Q: The target is the HTH arsR-type domain-containing protein from Actinomycetes, whose family is known for DNA-binding repressors. What chemical problem does its chosen site pose?

A: The site joins helices to a neighbouring strand and mixes two characters. Arginines and a lysine spread positive charge over it, while valine, leucine, proline and tyrosine offer greasy or aromatic surface between them. A binder has to satisfy the charge without giving up close packing. Every shift in binding discussed here is a computed prediction, as are the structures; none of it has been measured.

Q: Here are the two chains we start from, the second being a nanobody, with residues numbered sequentially along each chain.
Target: MDAARLAQILSALGSEPRLRIIASLETESTHVSELARRLGMSRPLLYQHLNRLEAARLIESGLEQLGESRVRKHYWVAPFQLEITPDHIVRLINQE
Starting nanobody: QVQLVESGGGLVQPGGSLRLSCAASGSTSGLILMGWYRQAPGEQRESVASMWFDGLTNYADSVKGRFTISRDNAKNTVALQMNSLKPEDTAVYYCHALRDTPEYLDEYWGQGTQVTVSS

Predicted structure:
Amino acid sequence: MDAARLAQILSALGSEPRLRIIASLETESTHVSELARRLGMSRPLLYQHLNRLEAARLIESGLEQLGESRVRKHYWVAPFQLEITPDHIVRLINQE
Amino acid sequence: QVQLVESGGGLVQPGGSLRLSCAASGSTSGLILMGWYRQAPGEQRESVASMWFDGLTNYADSVKGRFTISRDNAKNTVALQMNSLKPEDTAVYYCHALRDTPEYLDEYWGQGTQVTVSS
Repeated sequence: MDAARLAQILSALGSEPRLRIIASLETESTHVSELARRLGMSRPLLYQHLNRLEAARLIESGLEQLGESRVRKHYWVAPFQLEITPDHIVRLINQE
Repeated sequence: QVQLVESGGGLVQPGGSLRLSCAASGSTSGLILMGWYRQAPGEQRESVASMWFDGLTNYADSVKGRFTISRDNAKNTVALQMNSLKPEDTAVYYCHALRDTPEYLDEYWGQGTQVTVSS
């Protein structure tokens, strides 16, 4: 992992709504309509947050076929673990 | 019901450019994702590029840097600018869209437009 990747992860996590999304999905993965209901969030706003988390590879999704043209987009937390210390940051910058 | 109509395919020499366009009509409220898939003979259909309603894009590695997706949410159109085309880009290109509903997503496909990259 390099400094640019760490910055991307921290930017995606630096939002209380996105932390709540991760917590809810880690408790039980689900699709957008249920997640919106759990969090009291509009679907358009939720999509914006989910897209940002997925772009940072902190969550993943898959399409579930329900019928000929009906699908659900199911989301789950991708494995990640971070330890952030001043010493770690120095090491990341020096290995550039 | 959403209908997707592609245009802009054709024959082009290697290194050339094409611009594909797709117009969505019908019940187009809630089109959260629009994009492009392609399928060459004997191969599986693969994602090429997509754009969410908020502007976030995804590209296949094989086209990154050469293709640019754009979207006009007011007109419900999506376009694919294809530069530096290679013979391996030869395929039928399909417009793809997802429409949000309270309980599920409706998935739509266009009928396809042929892109041929050949000398």
The first mutant is D100N. D100 sits in CDR3, where it packs on the target's R43 and Y47, forms a salt bridge with R43 and hydrogen-bonds to Y47. What does the replacement do?

A: Computed binding goes down sharply, so the parent is unchanged. The model finds no dependable placement for N100, so its new contacts can't be read. Asparagine is close to aspartate in size but carries no charge, so the likely loss is the salt bridge to R43.

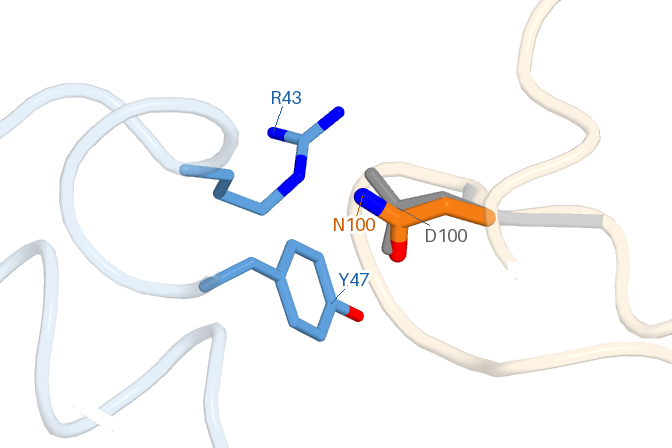
D100N laid onto the earlier design's pose, with the old side chain in gray, the new one in orange and the target's R43 and Y47 in blue. Only one of the repeated predictions is pictured each time, with dashes for its possible hydrogen bonds; the description keeps to bonds found in a majority of the models.

Q: Next is I32A, in CDR1. In the parent, I32 packs on the target's Y47. How does alanine fare there?

A: The replacement is predicted to impair binding severely, and the parent keeps I32. Again the modelled pose is too uncertain to show what A32 touches. Alanine is much smaller than isoleucine, so it probably leaves the ring of Y47 poorly covered.

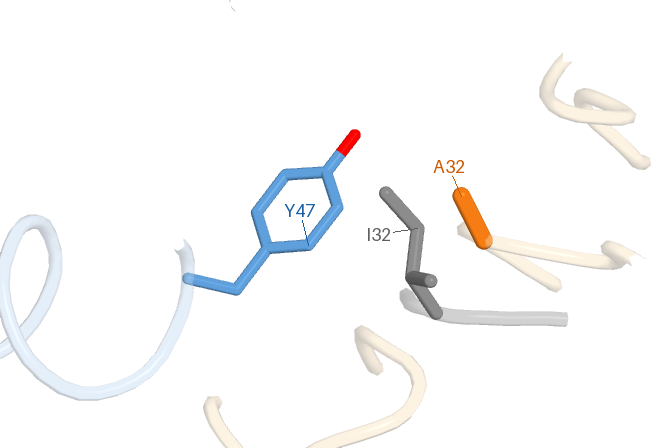
I32A in CDR1, drawn with the target's Y47.

Q: Now P102A in CDR3. P102 uses its backbone to hydrogen-bond to the target's S33. What happens with alanine?

A: The predicted effect is close to neutral, and the replacement is not carried forward. A102 only grazes the target's S33 and R43, and the backbone hydrogen bond is no longer seen. That bond therefore seems to contribute little on its own.

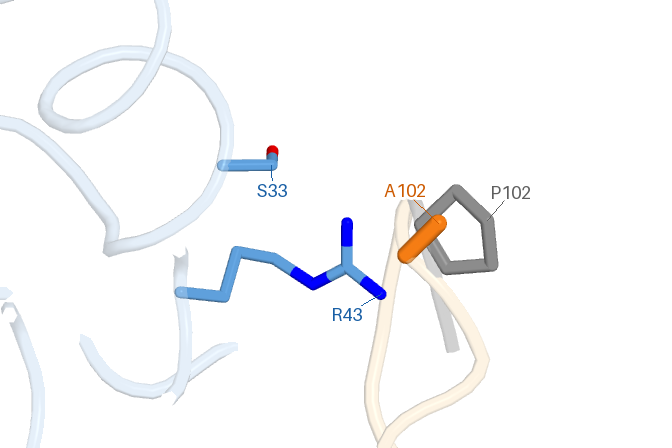
P102A in CDR3, drawn with the target's S33 and R43.

Q: Back to D100, this time as D100E. The parent residue still has its salt bridge to the target's R43, its hydrogen bond to Y47 and its packing on both. Does glutamate serve as well?

A: It is predicted to diminish binding by a wide margin, so D100 stays. No trustworthy pose emerges for E100. Glutamate keeps the negative charge but has a longer side chain, which suggests that charge alone is not enough and that length matters too.

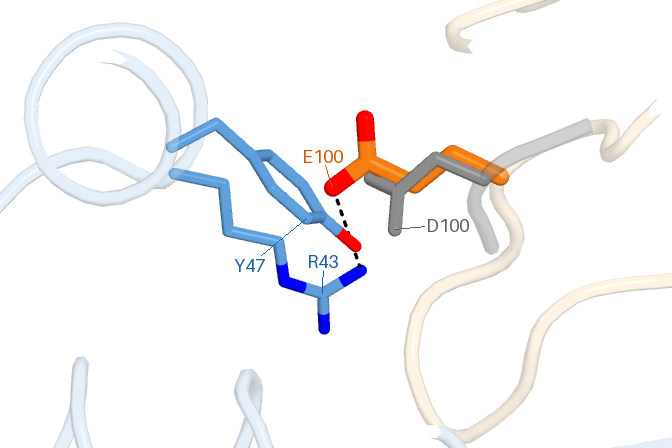
D100E in CDR3, drawn with the target's R43 and Y47.

Q: The next mutant is L98D, near the start of CDR3. L98 makes only slight contact with the target's V71. What follows from putting an acid there?

A: The modelled interaction gets far weaker, and the parent retains L98. The position of D98 against the target is not resolved with any confidence. A charged group is a poor neighbour for greasy V71, though so slight a contact hardly explains the size of the drop.

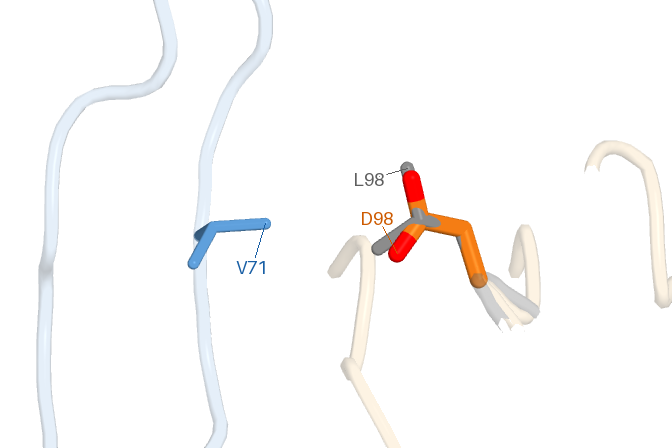
L98D laid onto the earlier design's pose, drawn with the target's V71.

Q: Consider E107H, at the far end of CDR3. E107 pairs with the target's S69 through a hydrogen bond between the two backbones. What does histidine do?

A: Computed binding falls steeply, leaving the parent as it was. The model does not commit to a placement for H107. Since the parent contact runs through the backbone, which every amino acid has, the contacts don't explain why this side chain costs so much.

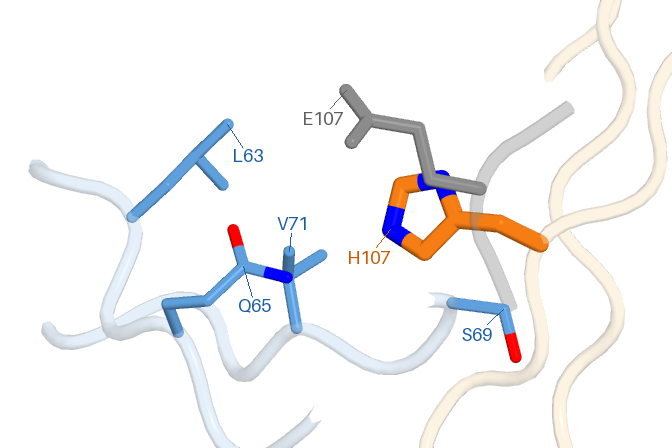
E107H in CDR3, drawn with the target's L63, Q65, S69 and V71.

Q: P102 returns as P102L. The parent proline still offers its backbone hydrogen bond to the target's S33. How does leucine compare?

A: This replacement is predicted to impair binding, plainly though not drastically, and P102 remains. The contacts of L102 can't be read reliably. Alanine is tolerated here, so the trouble is more likely leucine's greasy bulk near polar S33 and charged R43 than the loss of proline itself.

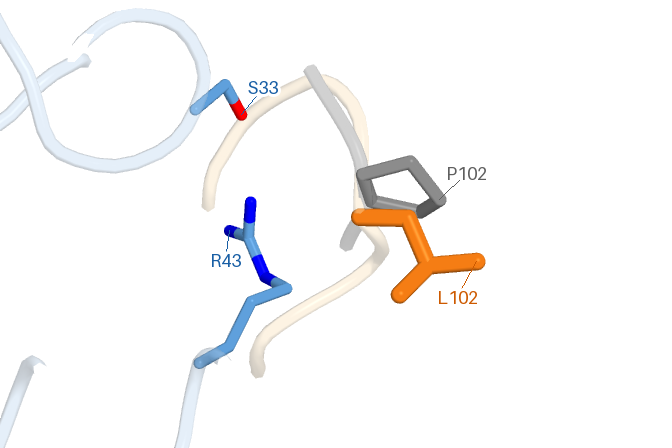
P102L in CDR3, drawn with the target's S33 and R43.

Q: Here two replacements come together: T101I/E107Q, both in CDR3. T101 brushes the target's S33 and R43, while E107 has its backbone pairing with S69. What is the joint result?

A: The pair is predicted to improve binding clearly, and both replacements enter the parent. I101 still makes only light contact, now with R70 as well as S33 and R43. Q107 keeps the backbone pairing with S69 and adds packing on V71. Elsewhere, the binder's E103 gains a salt bridge with the target's R37 and a backbone hydrogen bond to S33, L105 gains packing on K73, and P102 loses its hydrogen bond to S33. The new salt bridge may help, but nothing here separates the two replacements.

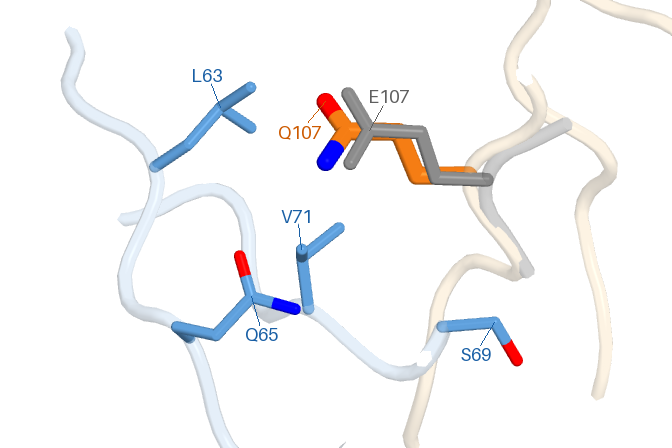
E107Q in CDR3, drawn with the target's L63, Q65, S69 and V71.

Q: Another double mutant is L56N/L105Y. In CDR2, L56 packs on the target's N51 and A55. In CDR3, L105 pairs backbone to backbone with V71 and packs on V71 and K73. What does the model say?

A: The predicted effect is strongly negative, so both leucines stay. Neither new residue gets a confident placement. Asparagine gives up greasy surface at one site and tyrosine brings a bulkier ring to the other; either could be at fault, and the pair can't tell us which.

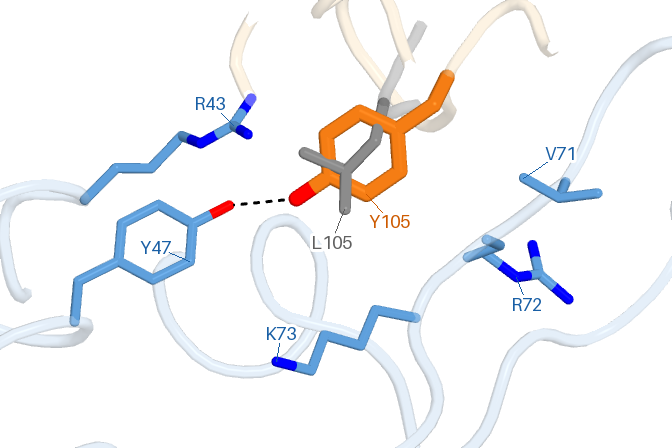
L105Y in CDR3, drawn with the target's R43, Y47, V71, R72 and K73.

Q: Then G30N, in CDR1. G30 has no lasting contact with the target. Does a polar side chain change anything?

A: Computed binding barely moves, and the parent keeps G30. N30 finds no lasting contact either. The binder's L56 does lose its packing on the target's A55, but without a noticeable predicted cost. A position facing away from the target would be expected to behave this way.

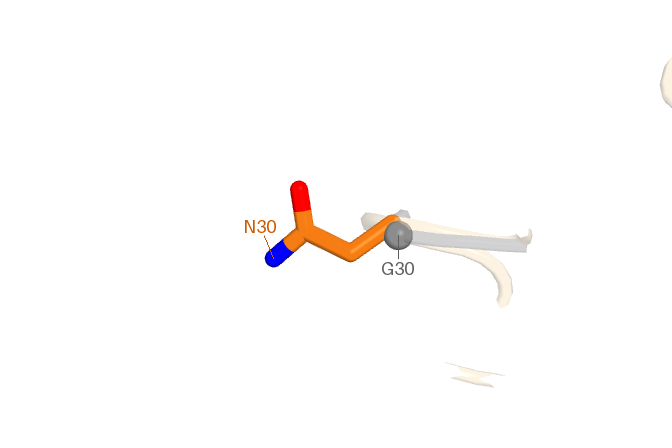
G30N in CDR1, with no target residue close enough to be drawn.

Q: L56 comes up again, alone this time, as L56Y. In the parent it packs on the target's N51 and A55. What does tyrosine bring?

A: The modelled interaction gets clearly stronger, and Y56 joins the parent. It packs on the same two residues, N51 and A55, while the binder's L105 loses its packing on K73. A plausible reason is that tyrosine, with both a ring and a polar hydroxyl, suits a surface that pairs polar N51 with greasy A55.

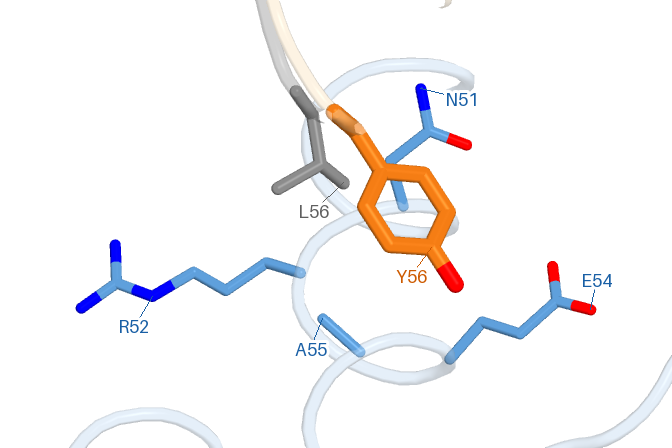
L56Y in CDR2, drawn with the target's N51, R52, E54 and A55.

Q: Next is F53H/D100N. F53, in CDR2, packs on the target's P44, Y47 and Q48; D100 has its salt bridge to R43 and its contacts with Y47. What happens when both change?

A: The pair is predicted to diminish binding drastically, and neither replacement is kept. H53 retains only its packing on P44, and N100 keeps a hydrogen bond to R43 but no salt bridge. The binder's I32 newly packs on P44, and I101 gains a backbone hydrogen bond to R43. D100N is already costly alone in an earlier parent, so the missing charge probably weighs here too; the share due to histidine stays unknown.

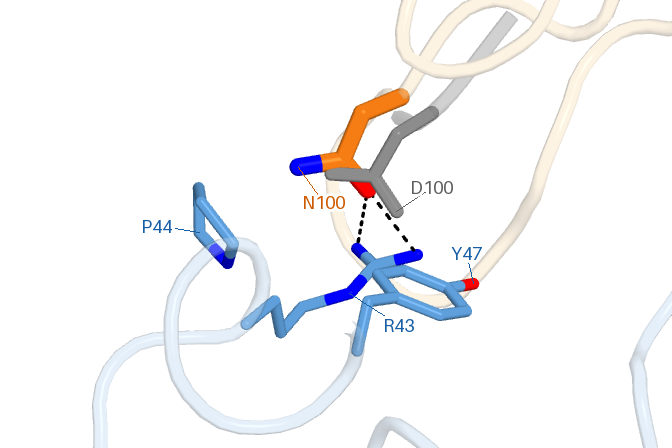
D100N in CDR3, drawn with the target's R43, P44 and Y47.

Q: Now L33A, in CDR1. L33 has no lasting contact with the target. What comes of shortening it?

A: It is predicted to boost binding clearly, so A33 becomes part of the parent. A33 doesn't touch the target steadily either. The one listed gain is elsewhere, where the binder's D54 now packs on the target's N51. Any benefit is presumably indirect, and the contacts don't show how it arises.

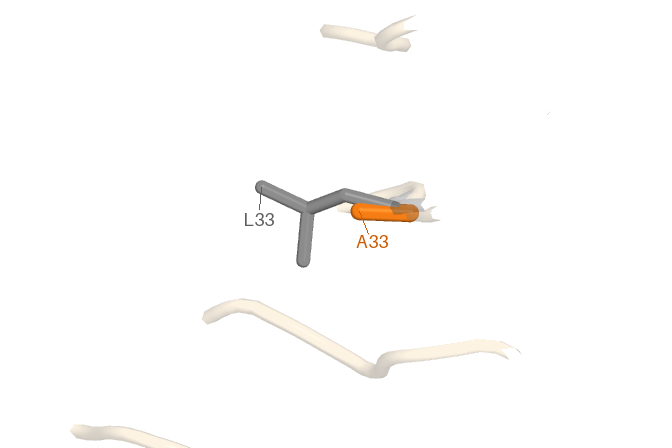
L33A in CDR1, with no target residue close enough to be drawn.

Q: D100 is replaced once more, as D100P. The aspartate still bridges to the target's R43 and hydrogen-bonds to Y47. Can proline stand in?

A: Computed binding drops heavily, and D100 is retained. P100 has no dependable modelled position. Proline's side chain has neither charge nor polar group, so it can't replace the salt bridge to R43.

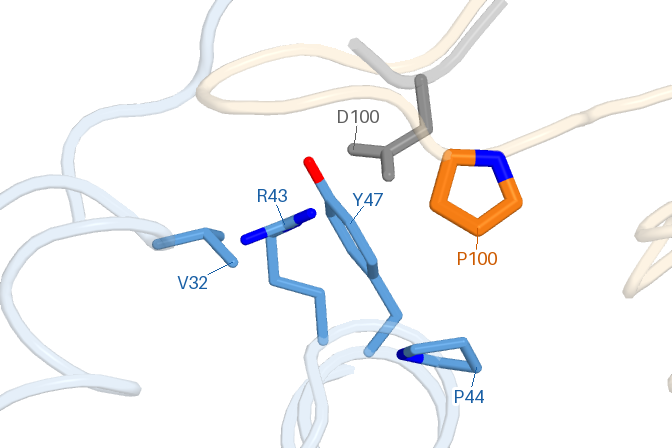
D100P in CDR3, drawn with the target's V32, R43, P44 and Y47.

Q: Another pair follows, L105I/D106Y in CDR3. L105 pairs with the backbone of the target's V71 and packs on its side chain; D106 lightly touches S69 and R70. How does this mutant do?

A: The predicted effect is plainly negative, so the parent stays put. Yet I105 keeps its pairing with V71 and packs on V32 too, Y106 packs on S69 and R70, and the binder's Y104 adds packing on L66. On the other side, F53 loses its packing on Q48, and D54 loses both its packing on and its hydrogen bond to N51. Those CDR2 losses may outweigh the gains, but blame can't be divided between the two replacements.

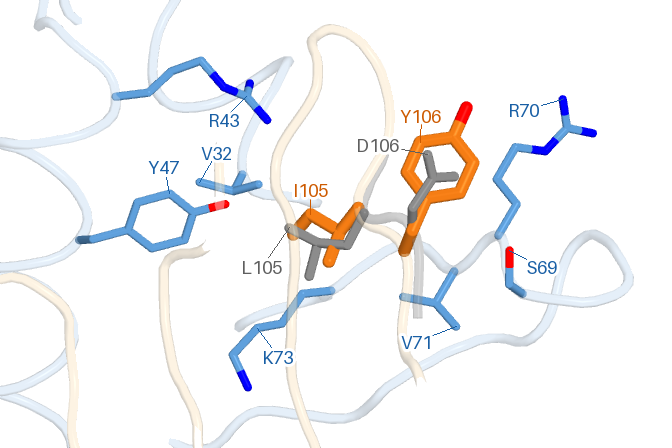
L105I/D106Y in CDR3, drawn with the target's V32, R43, Y47, S69, R70, V71 and K73.

Q: And Y104F, in CDR3? Y104 packs on the target's R70 and also hydrogen-bonds to it.

A: Predicted binding is essentially level, and the parent keeps Y104. F104 still packs on R70 but lacks the hydrogen bond, as expected without the hydroxyl. The ring seems to supply most of what matters here.

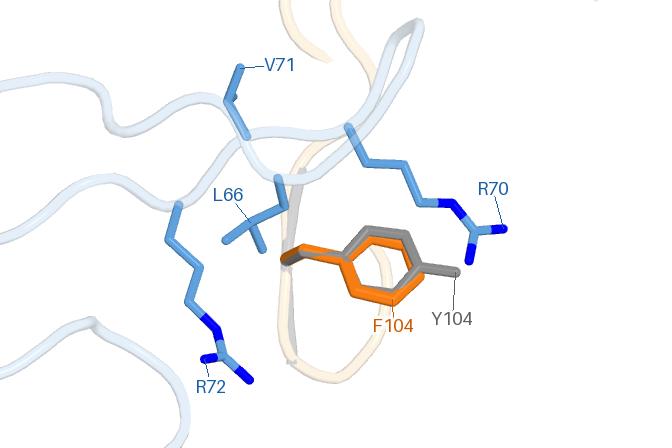
Y104F in CDR3, drawn with the target's L66, R70, V71 and R72.

Q: Which design stands as the overall best?

A: It is the starting nanobody with T101I, E107Q, L56Y and L33A, and its computed binding is far stronger than the start's.
Final nanobody: QVQLVESGGGLVQPGGSLRLSCAASGSTSGLIAMGWYRQAPGEQRESVASMWFDGYTNYADSVKGRFTISRDNAKNTVALQMNSLKPEDTAVYYCHALRDIPEYLDQYWGQGTQVTVSS

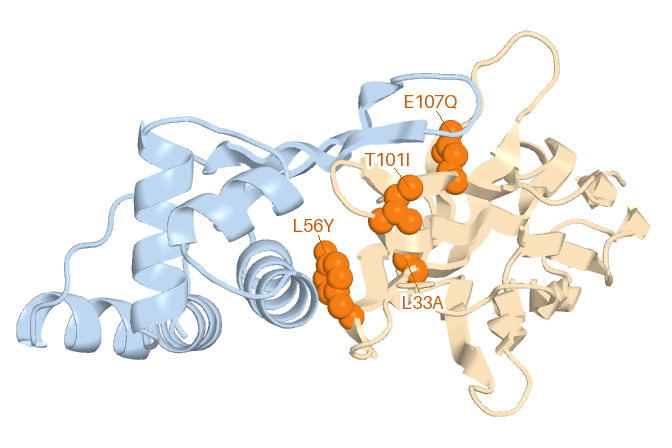
The whole final complex, with the target in pale blue, the binder in pale orange and the side chains that differ from the start as orange spheres.

Q: What, then, does this target want from a binder?

A: The predictions favor an aspartate at 100, facing the target's R43 and Y47: asparagine, glutamate and proline all fail there, so both charge and length appear to count. Around Y47 they favor greasy bulk at 32, where alanine is costly. W52 and F53 also pack there, though W52 is never varied and F53 only alongside D100N.

Tyrosine at 56 is preferred to leucine against N51 and A55. At 104 an aromatic ring over R70 is enough, with or without its hydroxyl. E103, never varied, ends with salt bridges to R37 and R72, a fitting answer to positive charge.

Along the strand, L105 pairs with V71. Both mutants that change it lose predicted binding, but each carries a second replacement, so the preference for leucine is tentative. Glutamine at 107 is favored only together with isoleucine at 101, while histidine at 107 is best avoided. So are an acid at 98 and a bulky leucine at 102, where alanine is tolerated. Positions without direct contact differ: 30 is indifferent to asparagine, while 33 does better with alanine for reasons the contacts don't reveal.